The target is MazF, the toxin of a MazE/MazF pair from cyanobacteria: MPLSKLTYRRGEIRWVRLDPTEGAEAKKTRPCLIVQNDTMNQYGLLTIVMPLRPGSKQAPYAVNIQASSQNGLDKERFIDVGQIRAVDGQRILGLLGVLEPS

The starting binder is an antibody Fv: VH: EVKLLESGGGLVKPGGSLKLSCTASGIDFDFYSMSWVRQIPEKRLEWVASITYAGKAFYPDSVAGRFTISRDNVRNILYLQMSSLRSEDTALYYCARSPQFDYWGQGTLVTVSS VL: DIVMTQAAFSNPVTLGTSASISCRSTKSLVASFGIILLYWYLQKPGQSPQLLIYQGSYLFSGVPNRFSSSGSGTDFTLRISRVEAEDVGVYYCAQGYQDPFTFGGGTKLEIK

Structure prediction before any mutation:
Amino acid sequence: MPLSKLTYRRGEIRWVRLDPTEGAEAKKTRPCLIVQNDTMNQYGLLTIVMPLRPGSKQAPYAVNIQASSQNGLDKERFIDVGQIRAVDGQRILGLLGVLEPS
Amino acid sequence: EVKLLESGGGLVKPGGSLKLSCTASGIDFDFYSMSWVRQIPEKRLEWVASITYAGKAFYPDSVAGRFTISRDNVRNILYLQMSSLRSEDTALYYCARSPQFDYWGQGTLVTVSS
Amino acid sequence: DIVMTQAAFSNPVTLGTSASISCRSTKSLVASFGIILLYWYLQKPGQSPQLLIYQGSYLFSGVPNRFSSSGSGTDFTLRISRVEAEDVGVYYCAQGYQDPFTFGGGTKLEIK
């Protein structure tokens, strides 16, 4: 199967339908970075995402991301590398943007 | 089916103002970044503005301070307010979904001439 | 700004043969995870641009697989196998690596 038939790819920031994680009311969708390699994205039912949380975090294991026209974010967000989640591919929704080199 | 339709182009004198509109259908407009891209006839394409789903705007230096992109997520309309227009702003203005510009409208022509 | 450079014309091609269109950027377009933030568009006569190739090498939905793109950072080639009459138009490369988004000047594909 050509890779051109995949609907989502590593490095994309997508809207993802996530379940509640810590007793809070359910959030319907949030921006997430797709981190699973594209071979697995093509053939797997699941993918691996990292949520992009509002704000910044001054920690060695956090990556802060400024909003840009390429990544489509509303404001500065961060990823915490400990927040990796496996999600069903059907939860991956529209393309918000692509993570550039910063 | 995704459809983007621009309107509001016309003839305007240098220093003048014009507001462009783009209506969107067939997409969940309020989830996507949108852009304006212009094309001088038989010349290159030039990006002129982007706006994220939440209203954060970006501009190149060539139009910064003169153009304002905005959006109405209830009516699914993208706007471009242009002011202090110059002859070099003469172009066909396209509405496009960003960041990949995967859908484009047909364009609306803006002519800036004495 | 990243400058994207294309020749204004390709050599005219015979229907059913291959064509190549080159694009060069002034900066490497390789981003996080090895993603190449290069895009190809076709503008057919009298039409708006349409996306062909995204993120360096992936075909956009509905684009025939006779289109392909290759390149490794600053030099990119769009290849069209078995050129058809509907492939006539101007081909633009563009970068999404940094603001401002920039497009090449376009390469016109002509049929002999």

The heavy chain meets the target's W15, the loop from A67 to D74, and G94 to G97. The light chain covers R9 to E12 and V98 to P101, and also reaches S69 and Q70. Antibody residues carry the prefix H: or L:, target residues carry none, and numbering is sequential along each chain.

All structures and binding outcomes here are computed predictions, never measured in an assay. Each mutant is built on and compared with the baseline, the best design so far.

## Mutant 1

Is any binding penalty predicted from H:F31H and L:L37R? None, and no bonus either. Histidine keeps phenylalanine's contact with W15 and the hydrogen bond made through its own backbone. Arginine trades contact with E100 for a hydrogen bond to the L99 backbone, while L:Q55 loses its bond to E12. The starting design remains the baseline.

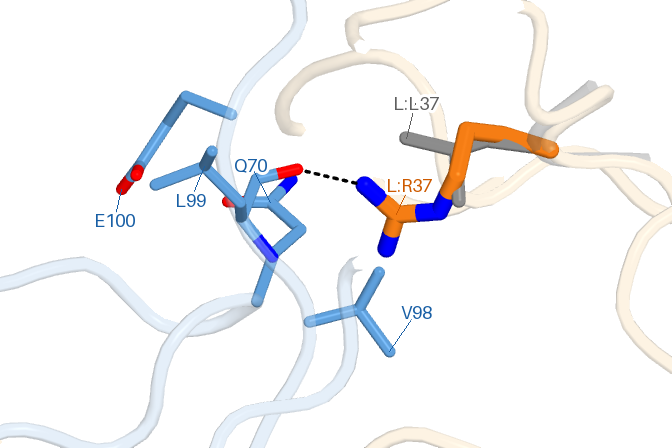
L:L37R near V98, L99 and E100, with the old side chain gray, the new one orange and target residues blue. Dashes in these pictures mark polar contacts in a single prediction; only those that persist from model to model count as bonds in the text.

## Mutant 2

What's the likely effect of L:Y58Q and L:F101E? No real change in predicted binding. Glutamine gives up tyrosine's hydrogen bond to D38 but bonds to the backbone of L3 and L6. Glutamate only grazes S69, where phenylalanine rested against S69 and Q70. Gains and losses may cancel, and neither mutation is kept.

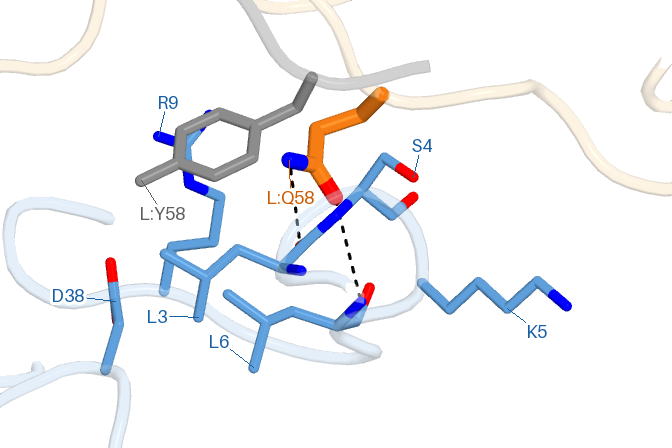
L:Y58Q among L3, L6, R9 and D38.

## Mutant 3

What is the expected binding outcome of H:T52V, H:P99L, L:Y58E and L:L59T? Probably unchanged binding. Valine adds contact with D74, and glutamate forms a salt bridge with R9 in place of the D38 bond. Leucine loses proline's contacts with Q70 and G97, and threonine only brushes K5. Even with a new charge pair, this set leaves the baseline standing.

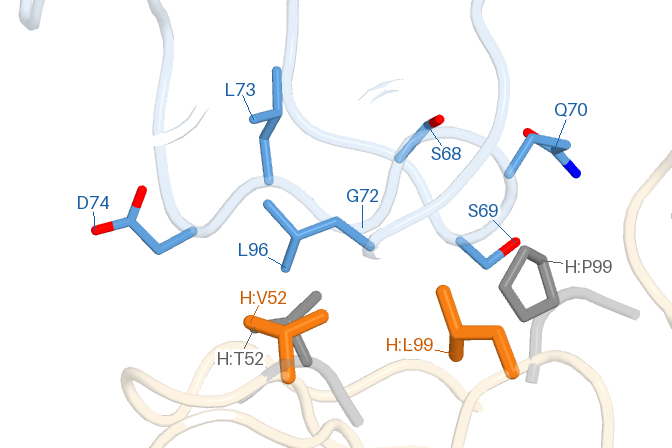
H:P99L and H:T52V beside the S68 to D74 loop and L96.

## Mutant 4

Do H:S33I and L:Y54H carry a predicted penalty? No, nor a bonus. Isoleucine settles against G72 and L96, which serine hardly reached, but the shorter histidine loses tyrosine's hydrogen bond and contact with R9. One change may offset the other, and both are dropped.

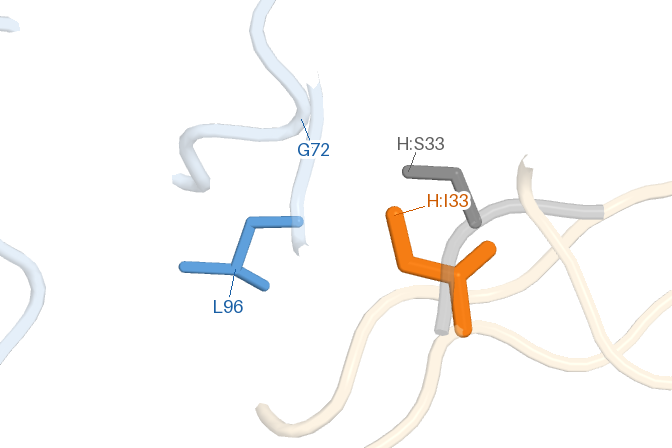
H:S33I next to G72 and L96.

## Mutant 5

What are H:F58E and L:Y97F likely to do? Predicted binding stays about level. Glutamate abandons the ring's contacts with A67, S68 and S69. L:F97 leaves P101 and bonds to Q70 through its backbone. Losing the H:F58 ring appears tolerable here, but the baseline stays.

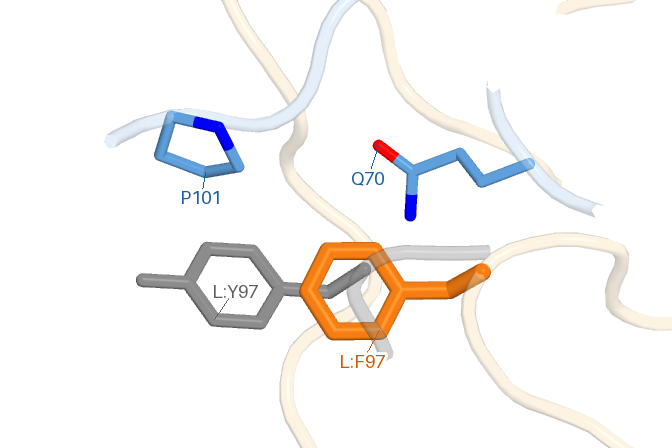
L:Y97F with Q70 and P101.

## Mutant 6

What outcome is expected from H:Y32F and H:S33N? Probably improved binding. Phenylalanine keeps G94 but loses L95. Asparagine hydrogen-bonds to the backbone of G72, which serine only skimmed, and H:F31 gains contact with T29. Glycine leaves its backbone accessible, so the amide is a plausible source of the gain, though it is not tested alone. Both mutations enter the baseline.

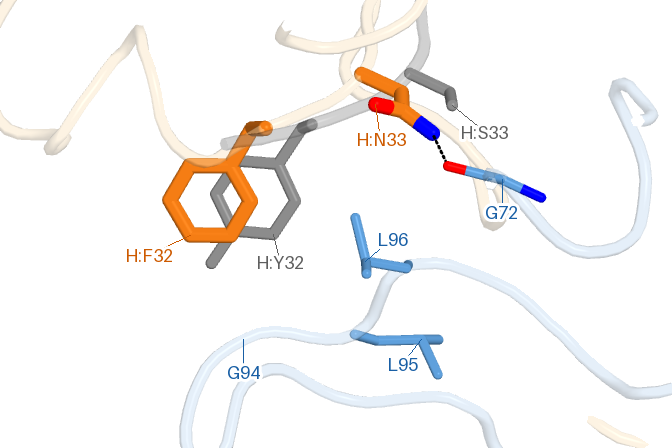
H:Y32F and H:S33N facing G72, G94, L95 and L96.

## Mutant 7

Is there a binding cost to H:S50Q and H:A54G? None; the prediction is a bonus. Serine had no steady contact, whereas the longer glutamine reaches S69 and hydrogen-bonds to its backbone. Glycine gives up most of alanine's contact with D74, which H:K56 now touches. The added bond may explain the gain, and the pair is carried forward.

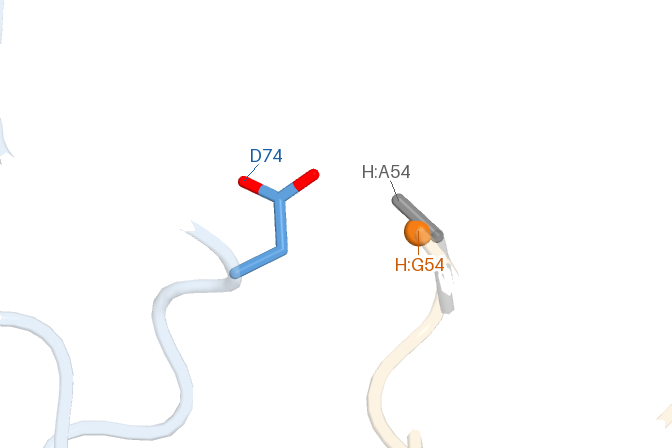
H:A54G beside D74.

## Mutant 8

What's the likely effect of H:F31M and H:N33S? A loss in predicted binding. Methionine holds W15 but not T29, and serine gives up the bond to the G72 backbone. This fits a useful role for asparagine, although either mutation could be responsible. The baseline remains mutant 7.

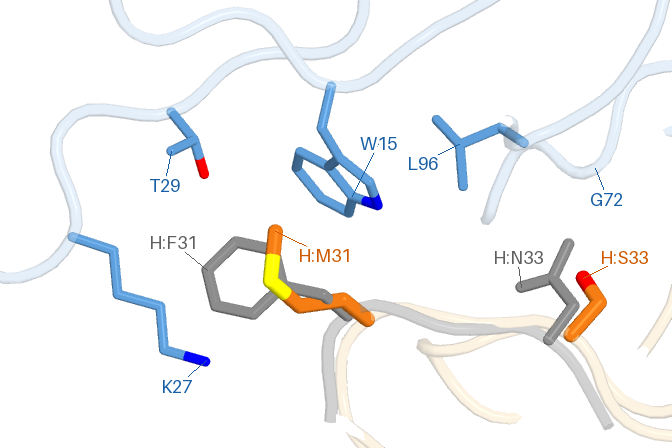
H:F31M and H:N33S with W15, T29, G72 and L96.

## Mutant 9

What is the expected outcome of H:F31L, H:Q100K, L:S57G and L:Y97I? Probably diminished binding. Leucine, like methionine, keeps W15 and loses T29. Lysine touches L95 as glutamine did, and the light-chain positions have little or no contact before or after. The missing ring at H:31 is a suspect, but is not isolated. None of these is kept.

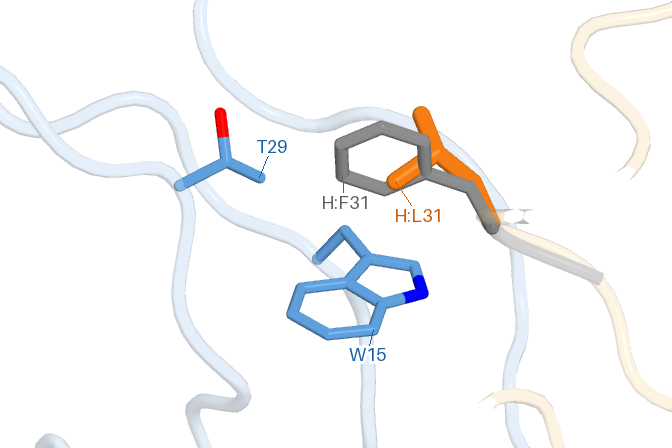
H:F31L against W15 and T29.

## Mutant 10

Any binding penalty from H:S98H and L:Y54W? Yes, one is predicted. Tryptophan lies against L6, T7 and R9, more contact than tyrosine made, while histidine remains at the fringe of S69 and L95. Meanwhile H:Q50 loses its bond to the S69 backbone. The extra bulk may shift the antibody off that loop, and the baseline is retained.

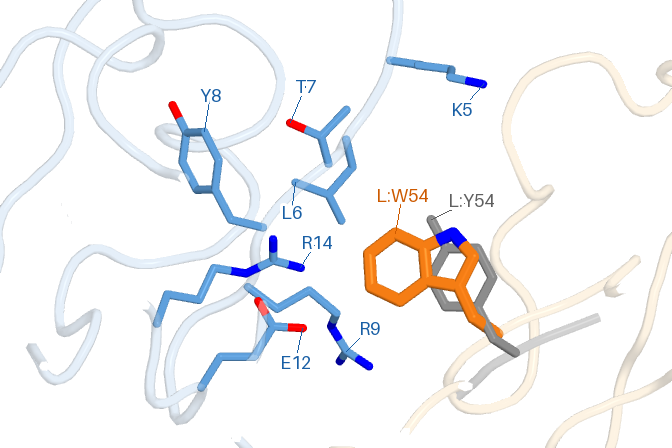
L:Y54W near L6, T7 and R9.

## Mutant 11

What's the likely effect of H:T52Y, H:G54D, H:P99T and L:L37S? A large loss in predicted binding. The old residues lay by D74, L95, L96 and V98, but the mutant cannot be placed reliably on the target, so its contacts offer no explanation. Tyrosine might crowd the loop, or aspartate might repel D74. The set is discarded.

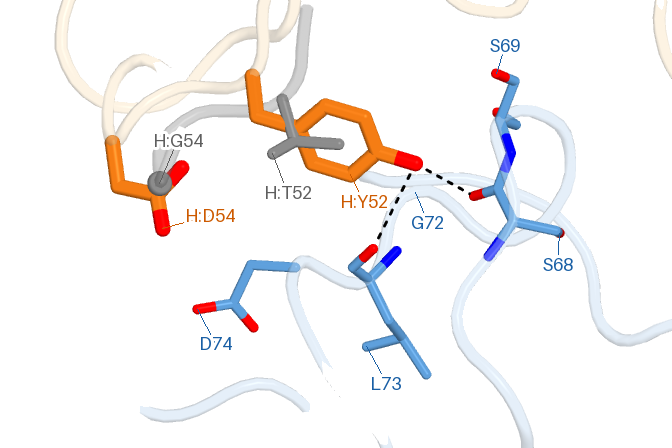
H:T52Y and H:G54D by the S68 to D74 loop.

## Mutant 12

What binding outcome is expected from H:F32Y, H:T52N, H:K56N and L:G34W? Probably an improvement. H:N52 replaces threonine's contact with D74 by hydrogen bonds to the backbone of S68 and L73. H:N56 leaves A67 and bonds to the backbone of L73 and D74, and H:N33 adds a bond to the L96 backbone. The restored tyrosine rests on G94, while tryptophan, like glycine, scarcely meets R9.

Short amides can both donate and accept hydrogen bonds, which plausibly suits this loop's exposed backbone. No single mutation can claim the gain, and all become part of the baseline.

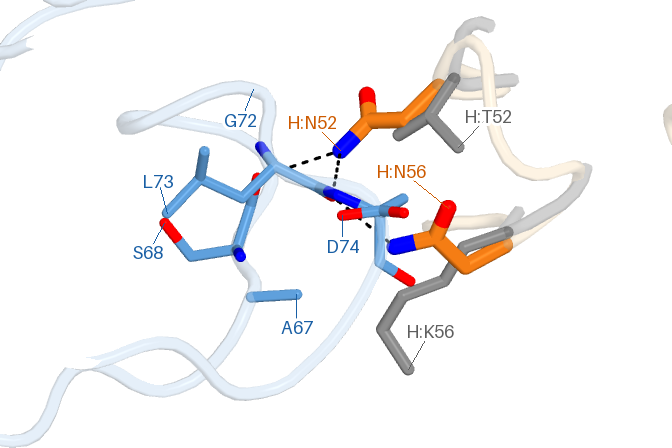
H:K56N and H:T52N alongside A67, S68, G72, L73 and D74.

## Mutant 13

Do H:P99V, L:S32Y, L:L37F and L:Y97L cost anything? Yes, the predicted penalty is large. Valine moves from proline's L95 and L96 to G97. Tyrosine touches P101 but forfeits serine's bonds to the L99 and E100 backbone. Phenylalanine adds E100, and leucine keeps P101. H:Q50 and H:N52 also lose their bonds to S69 and S68, suggesting a shifted fit that new bonds elsewhere cannot repay. The baseline holds.

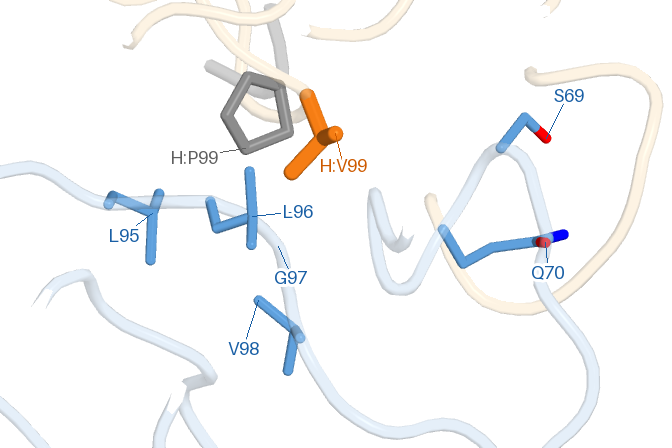
H:P99V with L95, L96 and G97.

## Mutant 14

What's the likely effect of L:Y97L and L:F101Y? No real change in predicted binding. Leucine lets go of P101, while tyrosine keeps the ring's contacts and adds hydrogen bonds to S69 and the Q70 backbone. L:Y97L therefore seems unlikely to explain the previous loss by itself. Neither mutation is adopted.

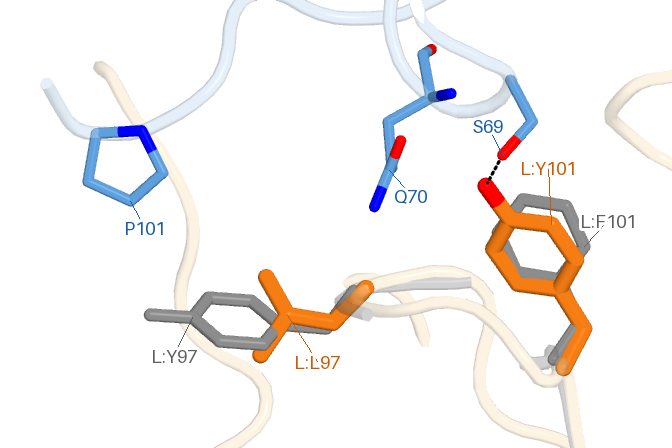
L:F101Y and L:Y97L near S69, Q70 and P101.

## Mutant 15

What is the expected outcome of H:F31M, H:N33S, H:Q50S and H:N52T? Probably much weaker binding. Methionine again loses T29. The serines give up the bonds to the G72, L96 and S69 backbone, and threonine keeps the L73 bond but not that to S68. The drop exceeds that of mutant 8, consistent with the amides mattering as a group. The baseline is unchanged.

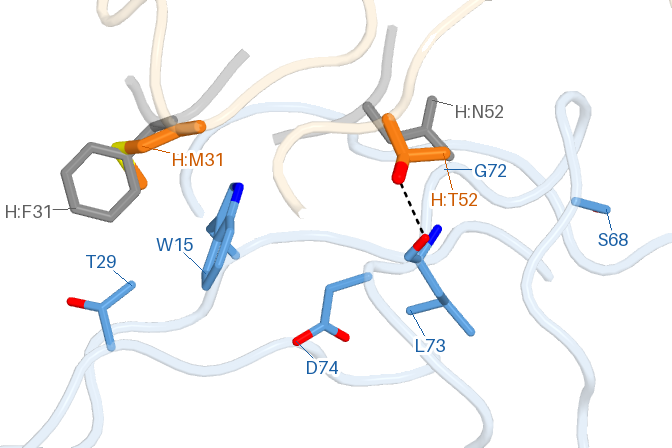
H:N52T and H:F31M with W15, T29, S68, G72 and L73.

## Mutant 16

Any predicted penalty from L:A31N and L:F101Y? None, and no bonus either. Asparagine, like alanine, stays on the margin near L99. Tyrosine again bonds to S69 and Q70 without a gain, perhaps because its hydroxyl merely trades water for protein partners. Neither is kept.

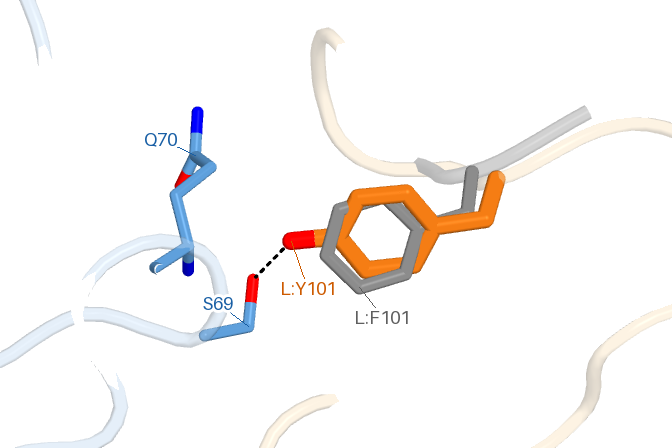
L:F101Y beside S69 and Q70.

## What the target asks of a binder

The best design is mutant 12, predicted to bind far better than the start, with a confidently modelled interface: VH: EVKLLESGGGLVKPGGSLKLSCTASGIDFDFYNMSWVRQIPEKRLEWVAQINYGGNAFYPDSVAGRFTISRDNVRNILYLQMSSLRSEDTALYYCARSPQFDYWGQGTLVTVSS VL: DIVMTQAAFSNPVTLGTSASISCRSTKSLVASFWIILLYWYLQKPGQSPQLLIYQGSYLFSGVPNRFSSSGSGTDFTLRISRVEAEDVGVYYCAQGYQDPFTFGGGTKLEIK

It differs from the start by H:S33N, H:S50Q, H:T52N, H:A54G, H:K56N and L:G34W.

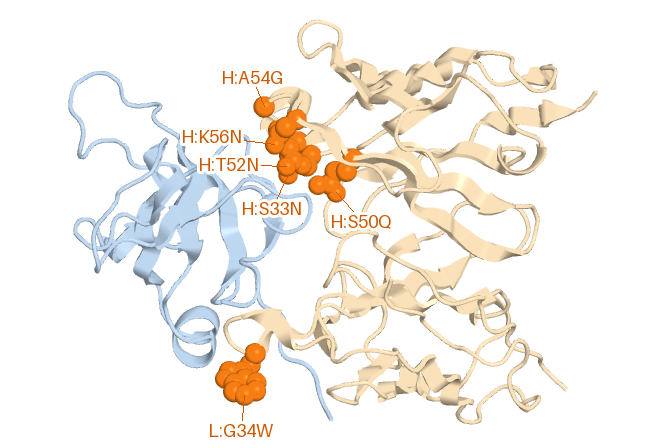
The whole final complex, with the target pale blue, the binder pale orange and side chains that differ from the start as orange spheres.

The predictions favor amide side chains that hydrogen-bond to the backbone of the S68 to D74 loop: asparagine at H:33, H:52 and H:56, and glutamine at H:50. Around these, the favored design keeps aromatic H:F31 and H:Y53 against W15, H:P99 against L95 and L96, and small, polar L:S32 bonded to the L99 and E100 backbone. L:Y58, L:Y97 and L:F101 appear more forgiving.

The predictions argue against shrinking the amides to serine or threonine, replacing H:F31 with methionine or leucine, placing a bulky or acidic residue beside D74, and enlarging L:S32 or L:Y54. Each of these warnings comes from combined mutations, so it remains an inference. Extra contacts appear worth little if they disturb the hold on the loop's backbone.